Biochemist: A glutamate sits where the last helix of HpaR, the homoprotocatechuate degradation operon regulator, gives way to a proline-rich tail. We are pairing this target with an antibody Fv.

Target: MPKENEILSLLLVKARESAVSCVRPILAKHEITEQQWRVIRVLSDSEDINAQRLATDSCILSPSLSRILTRLSGDGIIIRKADKTDQRAQTIRLSAKGRRLHKKLLPLVEKEYQTLTKNVGKDTVNRLLPLLQKYSEYHPARPDA

Starting Fv: VH: QVQLVQSGAELKKPGSSVKVSCKASGYTFTASYMNWVKQAPGQGLEWIGRIFPFDGDTHYNQDFKDKATLTVDKSTNTAYMELSSLRSEDTAVYYCARGKLGSLFDWGQGTLVTVSS VL: DIQMTQSPSTLSASVGDRVTITCKASENINNYLSWYQQKPGKAPKLLIYGASALRTGVPSRFSGSGSGTDFTLTISSLQPDDFATYYCGQRYYNTITFGQGTKVEVK

Modelled complex:
Amino acid sequence: MPKENEILSLLLVKARESAVSCVRPILAKHEITEQQWRVIRVLSDSEDINAQRLATDSCILSPSLSRILTRLSGDGIIIRKADKTDQRAQTIRLSAKGRRLHKKLLPLVEKEYQTLTKNVGKDTVNRLLPLLQKYSEYHPARPDA
Amino acid sequence: QVQLVQSGAELKKPGSSVKVSCKASGYTFTASYMNWVKQAPGQGLEWIGRIFPFDGDTHYNQDFKDKATLTVDKSTNTAYMELSSLRSEDTAVYYCARGKLGSLFDWGQGTLVTVSS
Amino acid sequence: DIQMTQSPSTLSASVGDRVTITCKASENINNYLSWYQQKPGKAPKLLIYGASALRTGVPSRFSGSGSGTDFTLTISSLQPDDFATYYCGQRYYNTITFGQGTKVEVK
């Protein structure tokens, strides 16, 4: 039981690496990391969102997200605005440069993922998706229950 | 974009049963829990249970495990809740709601079930 | 069961007021807390998830704070559209529990 949980945790890391490694060269050619791409992807679906939502939806821890946002802002890819009534209520959106970058990269990234899906098997991927979403909703049972 | 459309209001006699439907669109039906919530007249929200459409796995509020049965039809993207042995205290509005990130992101319009003699 | 206690049960306020609603969990739920708004005859609507993450389309005058057992929903400047009943809800384990609700009504 404990060994099986550790094996699964490591397998998830390996599976993620398999998925991400197929797009990393294209992203690197355009001087962005996979984490930066996740941020761009989340922002492409919204106009202005707060940093807490961005951290949640991109699955990036707040310290790492803060560094990523500083870098992307410095590169002119995102715009950060402080709420005038609450300085802690910062919102983030893609700049025009960021939108153009997203539009350029999205079909290239999708093509690489289509190739990965074909190599892994479409039925395998279709079965993995709901199981991984169910798994990611998991929380441990109450210790004293 | 995400829509949950529930079946219409029901008027039932005590002791009968009712099956409420919830047709989902705008997301991958099999990859999110479908939840059901009760709201009796003038009362707060009470969670009934949830079902994961991919494999049919369920979790129930203990108070409802002998009252409610949750099922899905993956071919029609429809979730169902059946209430058995209806009593007057089962009179309520029943909502379906899509679970995401530990929260109920999208809600159906509600189905009023009235139980009276 | 994790019990959620909201306060106050009813709150009278005027447009422009700062409104604060609290929610206390009977045990640590980290940040697995949501805030919902419900108007009469309508389904509840998710405002905030993960204790503080504002859903798309929710005005920035709404904010959530807290972690662990004590949580707060704040409306910085109440608008006519904000008179409603508010619920907190948690899903730390495999079940969901709601607070009893807070009705925000016109003074």
């Amino acid at each position: 039981m404990p060994k099986e949980n550790e094996i699964l945790s490591l397998l998830l890391v390996k599976a993620r690496e398999s998925a991400v490694s197929c797009v990393r060269p294209i992203l690197a050619k355009h001087e962005i990391t996979e984490q930066q791409w996740r941020v761009i992807r989340v922002l492409s679906d919204s106009e202005d969102i707060n940093a807490q939502r961005l951290a949640t939806d991109s699955c990036i821890l707040s310290p790492s997200l803060s560094r990523i946002l500083t870098r992307l802002s410095g590169d002119g890819i995102i715009i950060r605005k402080a709420d005038k009534t609450d300085q802690r209520a910062q919102t983030i959106r893609l700049s025009a440069k960021g939108r153009r970058l997203h539009k350029k990269l999205l079909p290239l990234v999708e093509k690489e993922y289509q190739t990965l899906t074909k190599n892994v098997g479409k039925d395998t991927v279709n079965r993995l998706l709901p199981l991984l979403q169910k798994y990611s909703e998991y929380h441990p049972a109450r210790p004293d229950a | 974009q995400v829509q949950l459309v529930q079946s219409g209001a029901e008027l039932k006699k005590p002791g009968s049963s009712v099956k409420v439907s919830c047709k989902a669109s705008g997301y991958t039906f099999t990859a999110s829990y479908m939840n059901w919530v009760k709201q009796a007249p003038g009362q707060g929200l009470e969670w009934i249970g949830r079902i994961f459409p991919f494999d049919g796995d369920t979790h129930y509020n203990q108070d409802f495990k002998d009252k409610a049965t949750l099922t899905v039809d993956k071919s029609t993207n429809t979730a169902y809740m059946e209430l058995s042995s209806l009593r007057s205290e089962d009179t309520a509005v029943y909502y379906c709601a899509r679970g995401k990130l530990g929260s109920l992101f999208d809600w159906g319009q509600g189905t009023l079930v009235t139980v009276s003699s | 069961d994790i019990q959620m206690t909201q306060s106050p049960s009813t709150l009278s306020a005027s447009v422009g007021d700062r409104v604060t609603i609290t929610c206390k969990a009977s045990e640590n739920i980290n940040n697995y807390l949501s805030w919902y708004q419900q108007k009469p005859g309508k389904a509840p609507k998710l405002l905030i998830y993960g204790a503080s993450a504002l859903r798309t389309g929710v005005p920035s005058r709404f904010s959530g704070s807290g972690s662990g057992t004590d949580f707060t929903l704040t409306i910085s400047s109440l608008q006519p559209d904000d008179f409603a009943t508010y619920y907190c809800g948690q899903r730390y384990y495999n079940t969901i529990t709601f607070g009893q609700g807070t009705k925000v009504e016109v003074k």

Structural biologist: All structures and binding effects here, however believable, are computed rather than measured. Numbering is sequential along each chain; H: and L: mark the antibody's heavy and light chains, and unprefixed residues are HpaR's. The baseline is the best design so far.

Biochemist: The starting Fv has no reliable pose, so L:Tyr93 in CDR-L3 has no assignable contacts. Is the L:Tyr93→Arg variant predicted to bind tighter or looser?

Structural biologist: Looser. Its placement is also uncertain, so contacts cannot explain why. We keep the starting design.

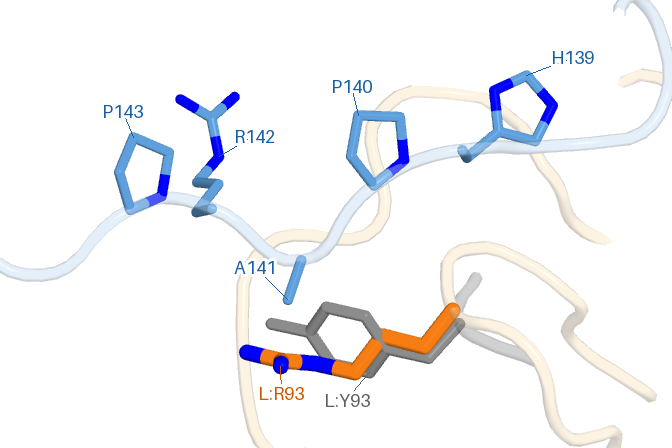
L:Tyr93→Arg near His139 through Pro143, with the old side chain gray, the new one orange and target residues blue. These views use one predicted model apiece and draw its polar contacts as dashes; only those that persist from model to model count as bonds in the text.

Biochemist: H:Thr30 in CDR-H1 likewise has no assignable partner. True or false: H:Thr30→Asp costs some predicted binding.

Structural biologist: False; it gains, and becomes the baseline. A credible pose emerges, though the aspartate only grazes Pro130, too little to explain the improvement.

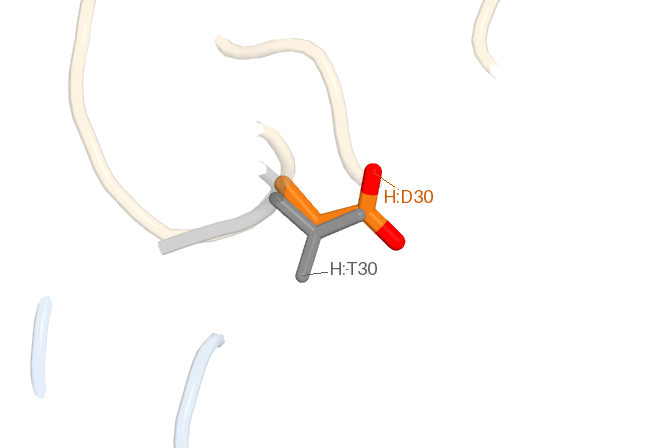
H:Thr30→Asp, with no target residue close enough to draw.

Biochemist: H:Phe52 in CDR-H2 rests against Pro130 and Lys134, while L:Tyr32 has no stable contact. In CDR-L2, L:Ser52 touches Gln52 and makes a backbone hydrogen bond to Asn50, and L:Leu54 brushes Asn50 and Arg53. Does combining H:Phe52→Leu, L:Tyr32→Leu, L:Ser52→Leu and L:Leu54→Trp raise, lower or preserve predicted binding?

Structural biologist: It lowers it sharply, and the pose becomes unreliable. Lost aromatic packing or crowding in CDR-L2 could contribute, but no change can be singled out.

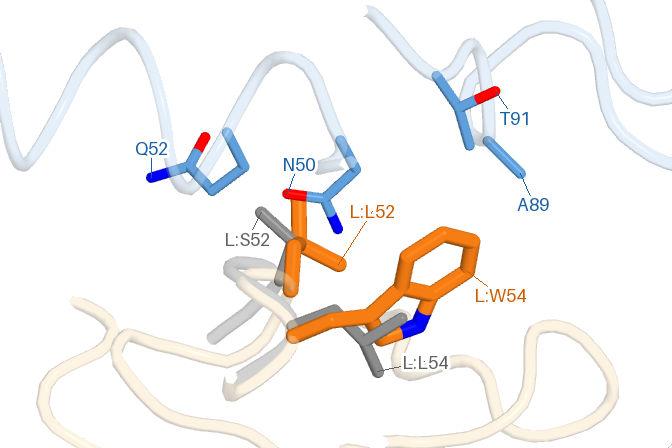
L:Leu54→Trp and L:Ser52→Leu near Asn50 and Gln52.

Biochemist: H:Ala31 lies against Pro130 and Gln133, L:Tyr93 against Pro140 and Arg142, and L:Asn94 against His139. What's the likely effect of H:Ala31→Tyr, L:Tyr93→Glu and L:Asn94→Tyr, together with L:Ser52→Leu beside Asn50 and Gln52?

Structural biologist: Likely a loss in binding, with no trustworthy pose. The larger side chains may not fit, though the cause stays unresolved. The baseline stands.

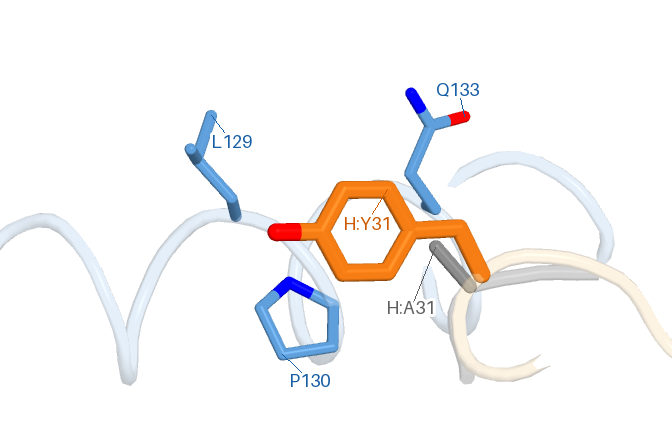
H:Ala31→Tyr beside Leu129, Pro130 and Gln133.

Biochemist: H:Phe54 in CDR-H2 covers Pro130 and Leu131. Is H:Phe54→Tyr likely to make the antibody stickier?

Structural biologist: No, predicted binding is about the same, so phenylalanine stays. Tyrosine covers the same pair, and its hydroxyl apparently finds no partner.

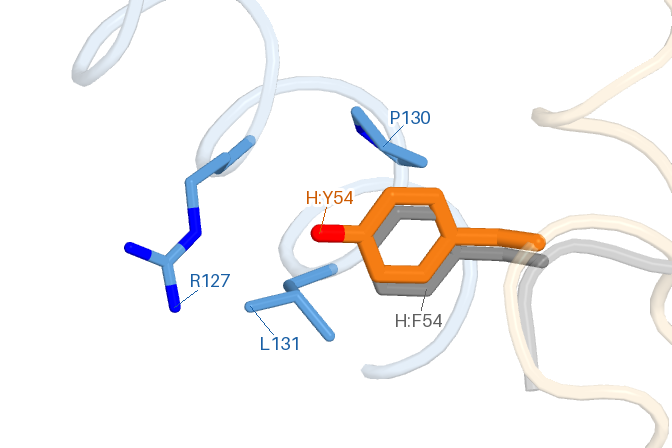
H:Phe54→Tyr beside Arg127, Pro130 and Leu131.

Biochemist: Take H:Phe52, against Pro130 and Lys134. Does H:Phe52→Tyr hurt or help in the prediction?

Structural biologist: It helps, giving a new baseline. Tyrosine keeps both packing contacts and hydrogen-bonds to the backbone of those residues. The gain probably comes from adding a well-placed hydroxyl without sacrificing the ring.

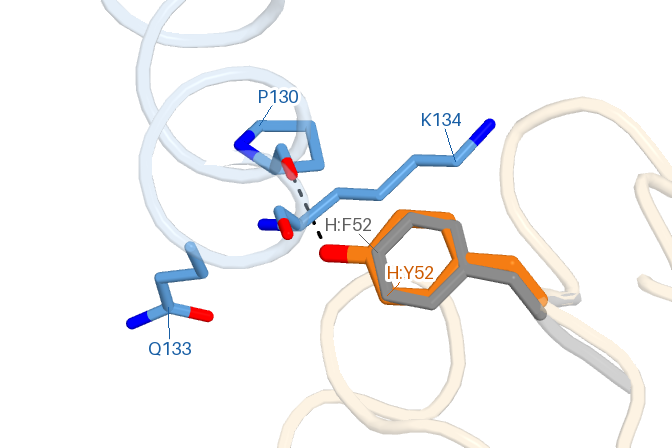
H:Phe52→Tyr beside Pro130, Gln133 and Lys134.

Biochemist: With H:Tyr52 holding Pro130 and Lys134 that way, is H:Tyr52→Pro predicted to bind tighter or looser?

Structural biologist: Much looser, with no dependable pose. Proline lacks the aromatic surface and hydroxyl, and its constrained backbone may distort the loop. Tyrosine stays.

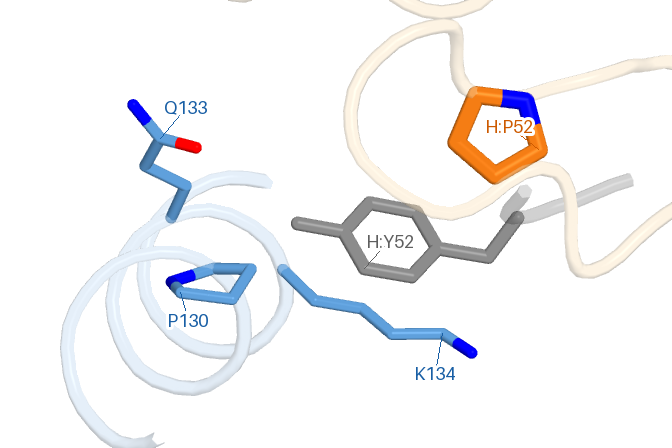
H:Tyr52→Pro beside Pro130, Gln133 and Lys134.

Biochemist: H:Phe54 covers Pro130 and Leu131, and H:Gly102 in CDR-H3 skims Glu137. Framework residue L:Tyr49 lies against Arg53 and Thr56 and hydrogen-bonds to Asp57, while L:Tyr93 now lines Ala141, Arg142 and Pro143. True or false: H:Phe54→Met, H:Gly102→Lys, L:Tyr49→Arg and L:Tyr93→Phe together cost predicted binding.

Structural biologist: True, a great deal, and the Fv cannot be placed reliably. Several contact regions change at once, so blame is unassignable here. We keep the baseline.

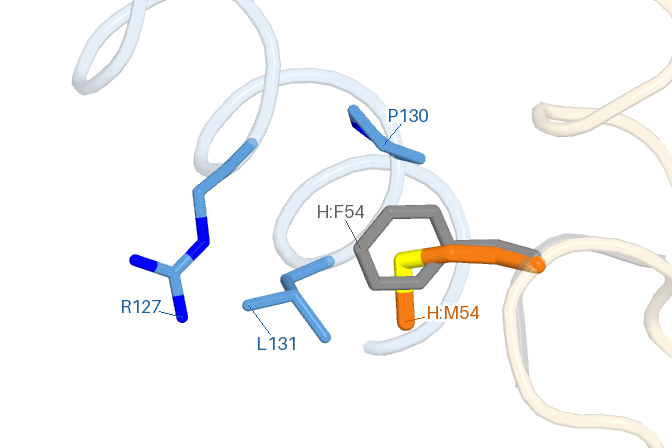
H:Phe54→Met near Arg127, Pro130 and Leu131, with the variant laid onto the earlier design's pose.

Biochemist: H:Leu101 in CDR-H3 makes a backbone hydrogen bond to Glu137. Does H:Leu101→His raise, lower or preserve predicted binding?

Structural biologist: It preserves it, and leucine stays. Histidine keeps that bond and adds nothing, as might be expected when the contact runs through the main chain.

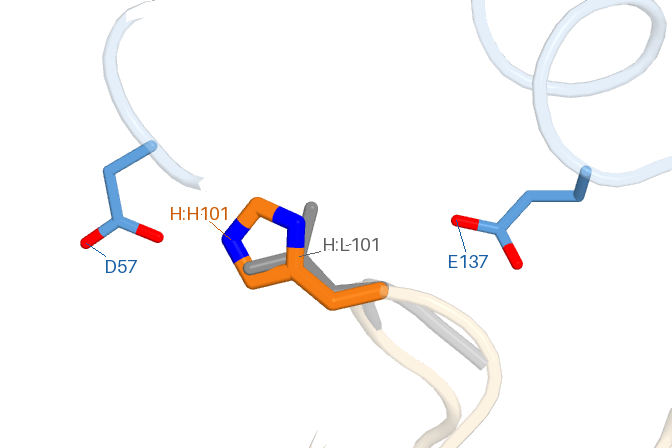
H:Leu101→His near Asp57 and Glu137.

Biochemist: L:Arg91 in CDR-L3 lies against Glu137, forms a salt bridge with it, and hydrogen-bonds to its backbone and to His139. H:Arg50 has no consistent partner, H:Gly102 skims Glu137, and L:Tyr93 lines Ala141 through Pro143. What's the likely effect of H:Arg50→Gln, H:Gly102→Ile, L:Arg91→Lys and L:Tyr93→Leu?

Structural biologist: Likely a large loss in binding, with no credible pose, so none is kept. Lysine retains the charge but lacks arginine's spread of hydrogen-bond donors. That may matter, though the other changes could equally be responsible.

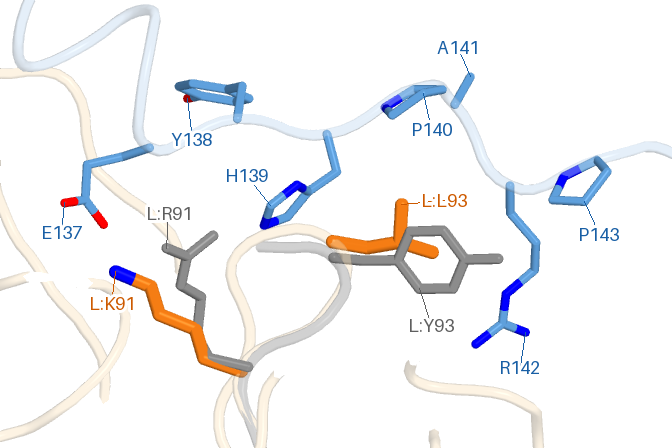
L:Arg91→Lys and L:Tyr93→Leu near Glu137 through Pro143, with the variant laid onto the earlier design's pose.

Biochemist: H:Tyr52 holds Pro130 and Lys134; L:Tyr49 meets Arg53, Thr56 and Asp57; L:Tyr92 brushes His139; and L:Tyr93 lines the tail. Is combining H:Tyr52→Trp, L:Tyr49→Leu, L:Tyr92→Val and L:Tyr93→Val likely to make the antibody stickier?

Structural biologist: No, likely far less sticky, and the pose is uncertain. Removing these tyrosines plausibly sacrifices both packing and hydrogen bonds, but their shares cannot be separated. The baseline holds.

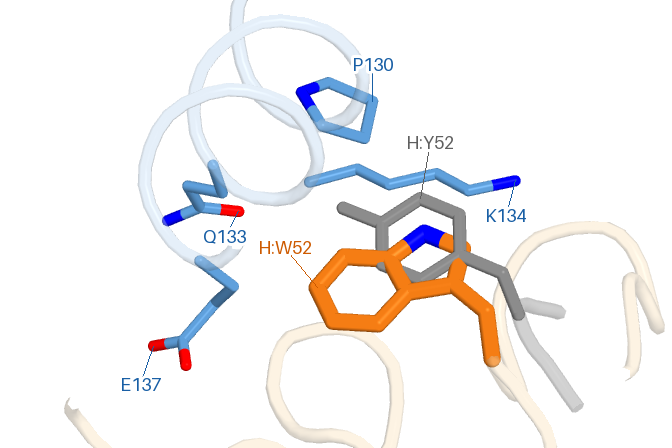
H:Tyr52→Trp beside Pro130, Gln133, Lys134 and Glu137.

Biochemist: L:Tyr49 rests on Arg53 and Thr56 and bonds to Asp57. Does L:Tyr49→Arg alone hurt or help in the prediction?

Structural biologist: It hurts badly, leaving no reliable pose, so tyrosine stays. Arginine might pair with Asp57, but it removes the ring and puts positive charge beside Arg53. This change could account for the loss in the earlier combination containing it, and losing the ring may also have hurt the leucine version.

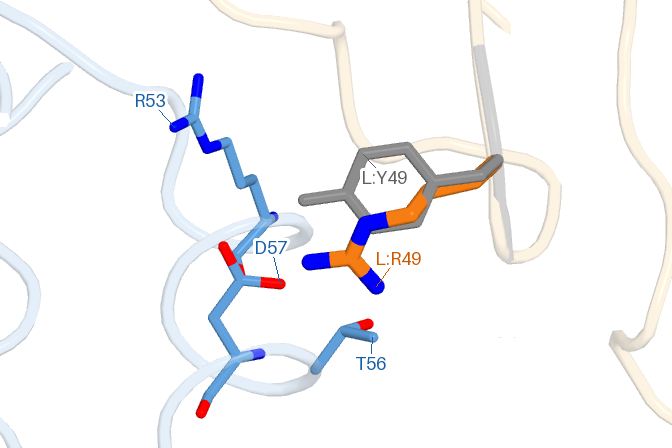
L:Tyr49→Arg near Arg53, Thr56 and Asp57, with the variant laid onto the earlier design's pose.

Biochemist: H:Phe54 covers Pro130 and Leu131, H:Gly102 skims Glu137, L:Ser52 meets Asn50 and Gln52, and L:Thr56 hydrogen-bonds to Arg53. With H:Phe54→Tyr, H:Gly102→His, L:Ser52→Ala and L:Thr56→Gln, is predicted binding tighter or looser?

Structural biologist: Tighter, and all four enter the baseline. H:His102 lies against Glu137 and makes a backbone hydrogen bond to it, while L:Gln56 bonds to Ser46 as well as Arg53. H:Tyr54 and L:Ala52 keep their predecessors' contacts. The unchanged L:Asn94 gains packing against Pro140 and Ala141, plus a main-chain bond with Pro140. The added contacts may explain the gain, but only H:Phe54→Tyr has a solo comparison, and it is neutral there.

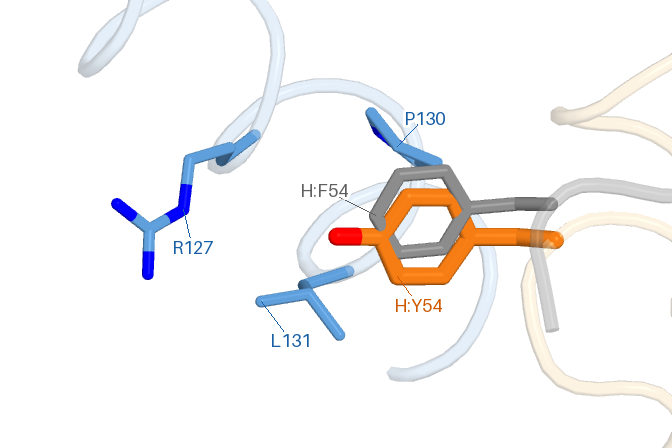
H:Phe54→Tyr beside Arg127, Pro130 and Leu131.

Biochemist: H:Ala31 touches Pro130 and Gln133, H:Gly99 has no stable contact, H:Leu101 bonds to Glu137 through its backbone, and L:Arg55 grazes Arg53. True or false: H:Ala31→Leu, H:Gly99→Gln, H:Leu101→His and L:Arg55→His together cost predicted binding.

Structural biologist: False; binding is predicted to improve, and all four are kept. H:Leu31 packs against Leu129 and Pro130, and H:Gln99 hydrogen-bonds to Glu137. H:His101 keeps its backbone bond and now also touches and hydrogen-bonds to the target's Asp57. L:His55 still only grazes Arg53, and H:Tyr54 loses Leu131. Extra polar bonds and nonpolar packing plausibly help, without any one change earning the credit. H:Leu101→His is neutral alone on an earlier baseline, so its new contact seems to depend on its surroundings.

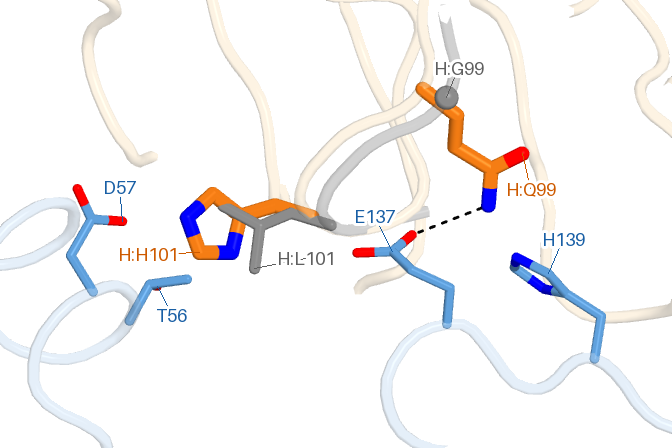
H:Leu101→His and H:Gly99→Gln near Thr56, Asp57, Glu137 and His139.

Biochemist: Which design comes out best overall?

Structural biologist: That one. It is predicted to bind far better than the start, although its modelled interface is only moderately confident.

Final Fv: VH: QVQLVQSGAELKKPGSSVKVSCKASGYTFDLSYMNWVKQAPGQGLEWIGRIYPYDGDTHYNQDFKDKATLTVDKSTNTAYMELSSLRSEDTAVYYCARQKHHSLFDWGQGTLVTVSS VL: DIQMTQSPSTLSASVGDRVTITCKASENINNYLSWYQQKPGKAPKLLIYGAAALHQGVPSRFSGSGSGTDFTLTISSLQPDDFATYYCGQRYYNTITFGQGTKVEVK

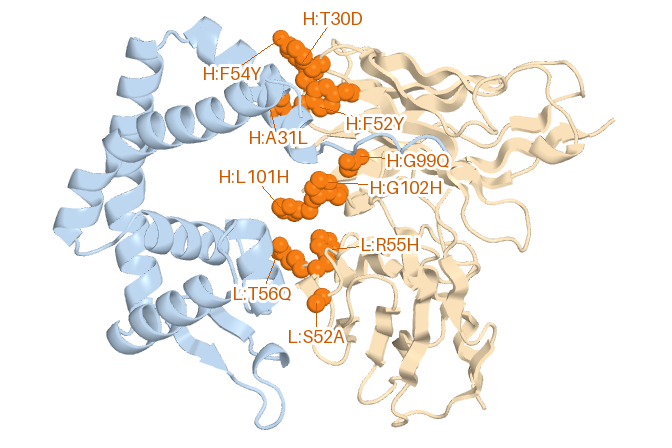
The whole final complex, with the target pale blue, the binder pale orange and side chains differing from the start as orange spheres.

Biochemist: So what does HpaR want from a binder?

Structural biologist: The predictions favor tyrosine at H:52, against Pro130 and Lys134, and at L:49, against Arg53, Thr56 and Asp57. Both combine ring packing with hydrogen bonding, and both are supported by single changes. H:Asp30 is favored too, for unclear reasons.

The rest leans on combined changes and modelled contacts. Leu129 and Pro130 suit nonpolar surface, from H:Leu31 and a ring at H:54. Lys134 takes salt bridges from H:Asp55 and H:Asp57, and Arg142 takes one from L:Glu27. Glu137 draws hydrogen bonds from H:Gln99 and the backbones of H:His101 and H:His102. L:Arg91, L:Tyr93 and L:Asn94 hold the tail from His139 onward, while small L:Ala52 fits beside Asn50 and Gln52 and polar L:Gln56 reaches Arg53.

The predictions disfavor proline at H:52 and arginine at L:49 most clearly. More tentatively, avoid leucine at L:52 or replacing L:Tyr93, since every variant doing either is predicted to bind less well.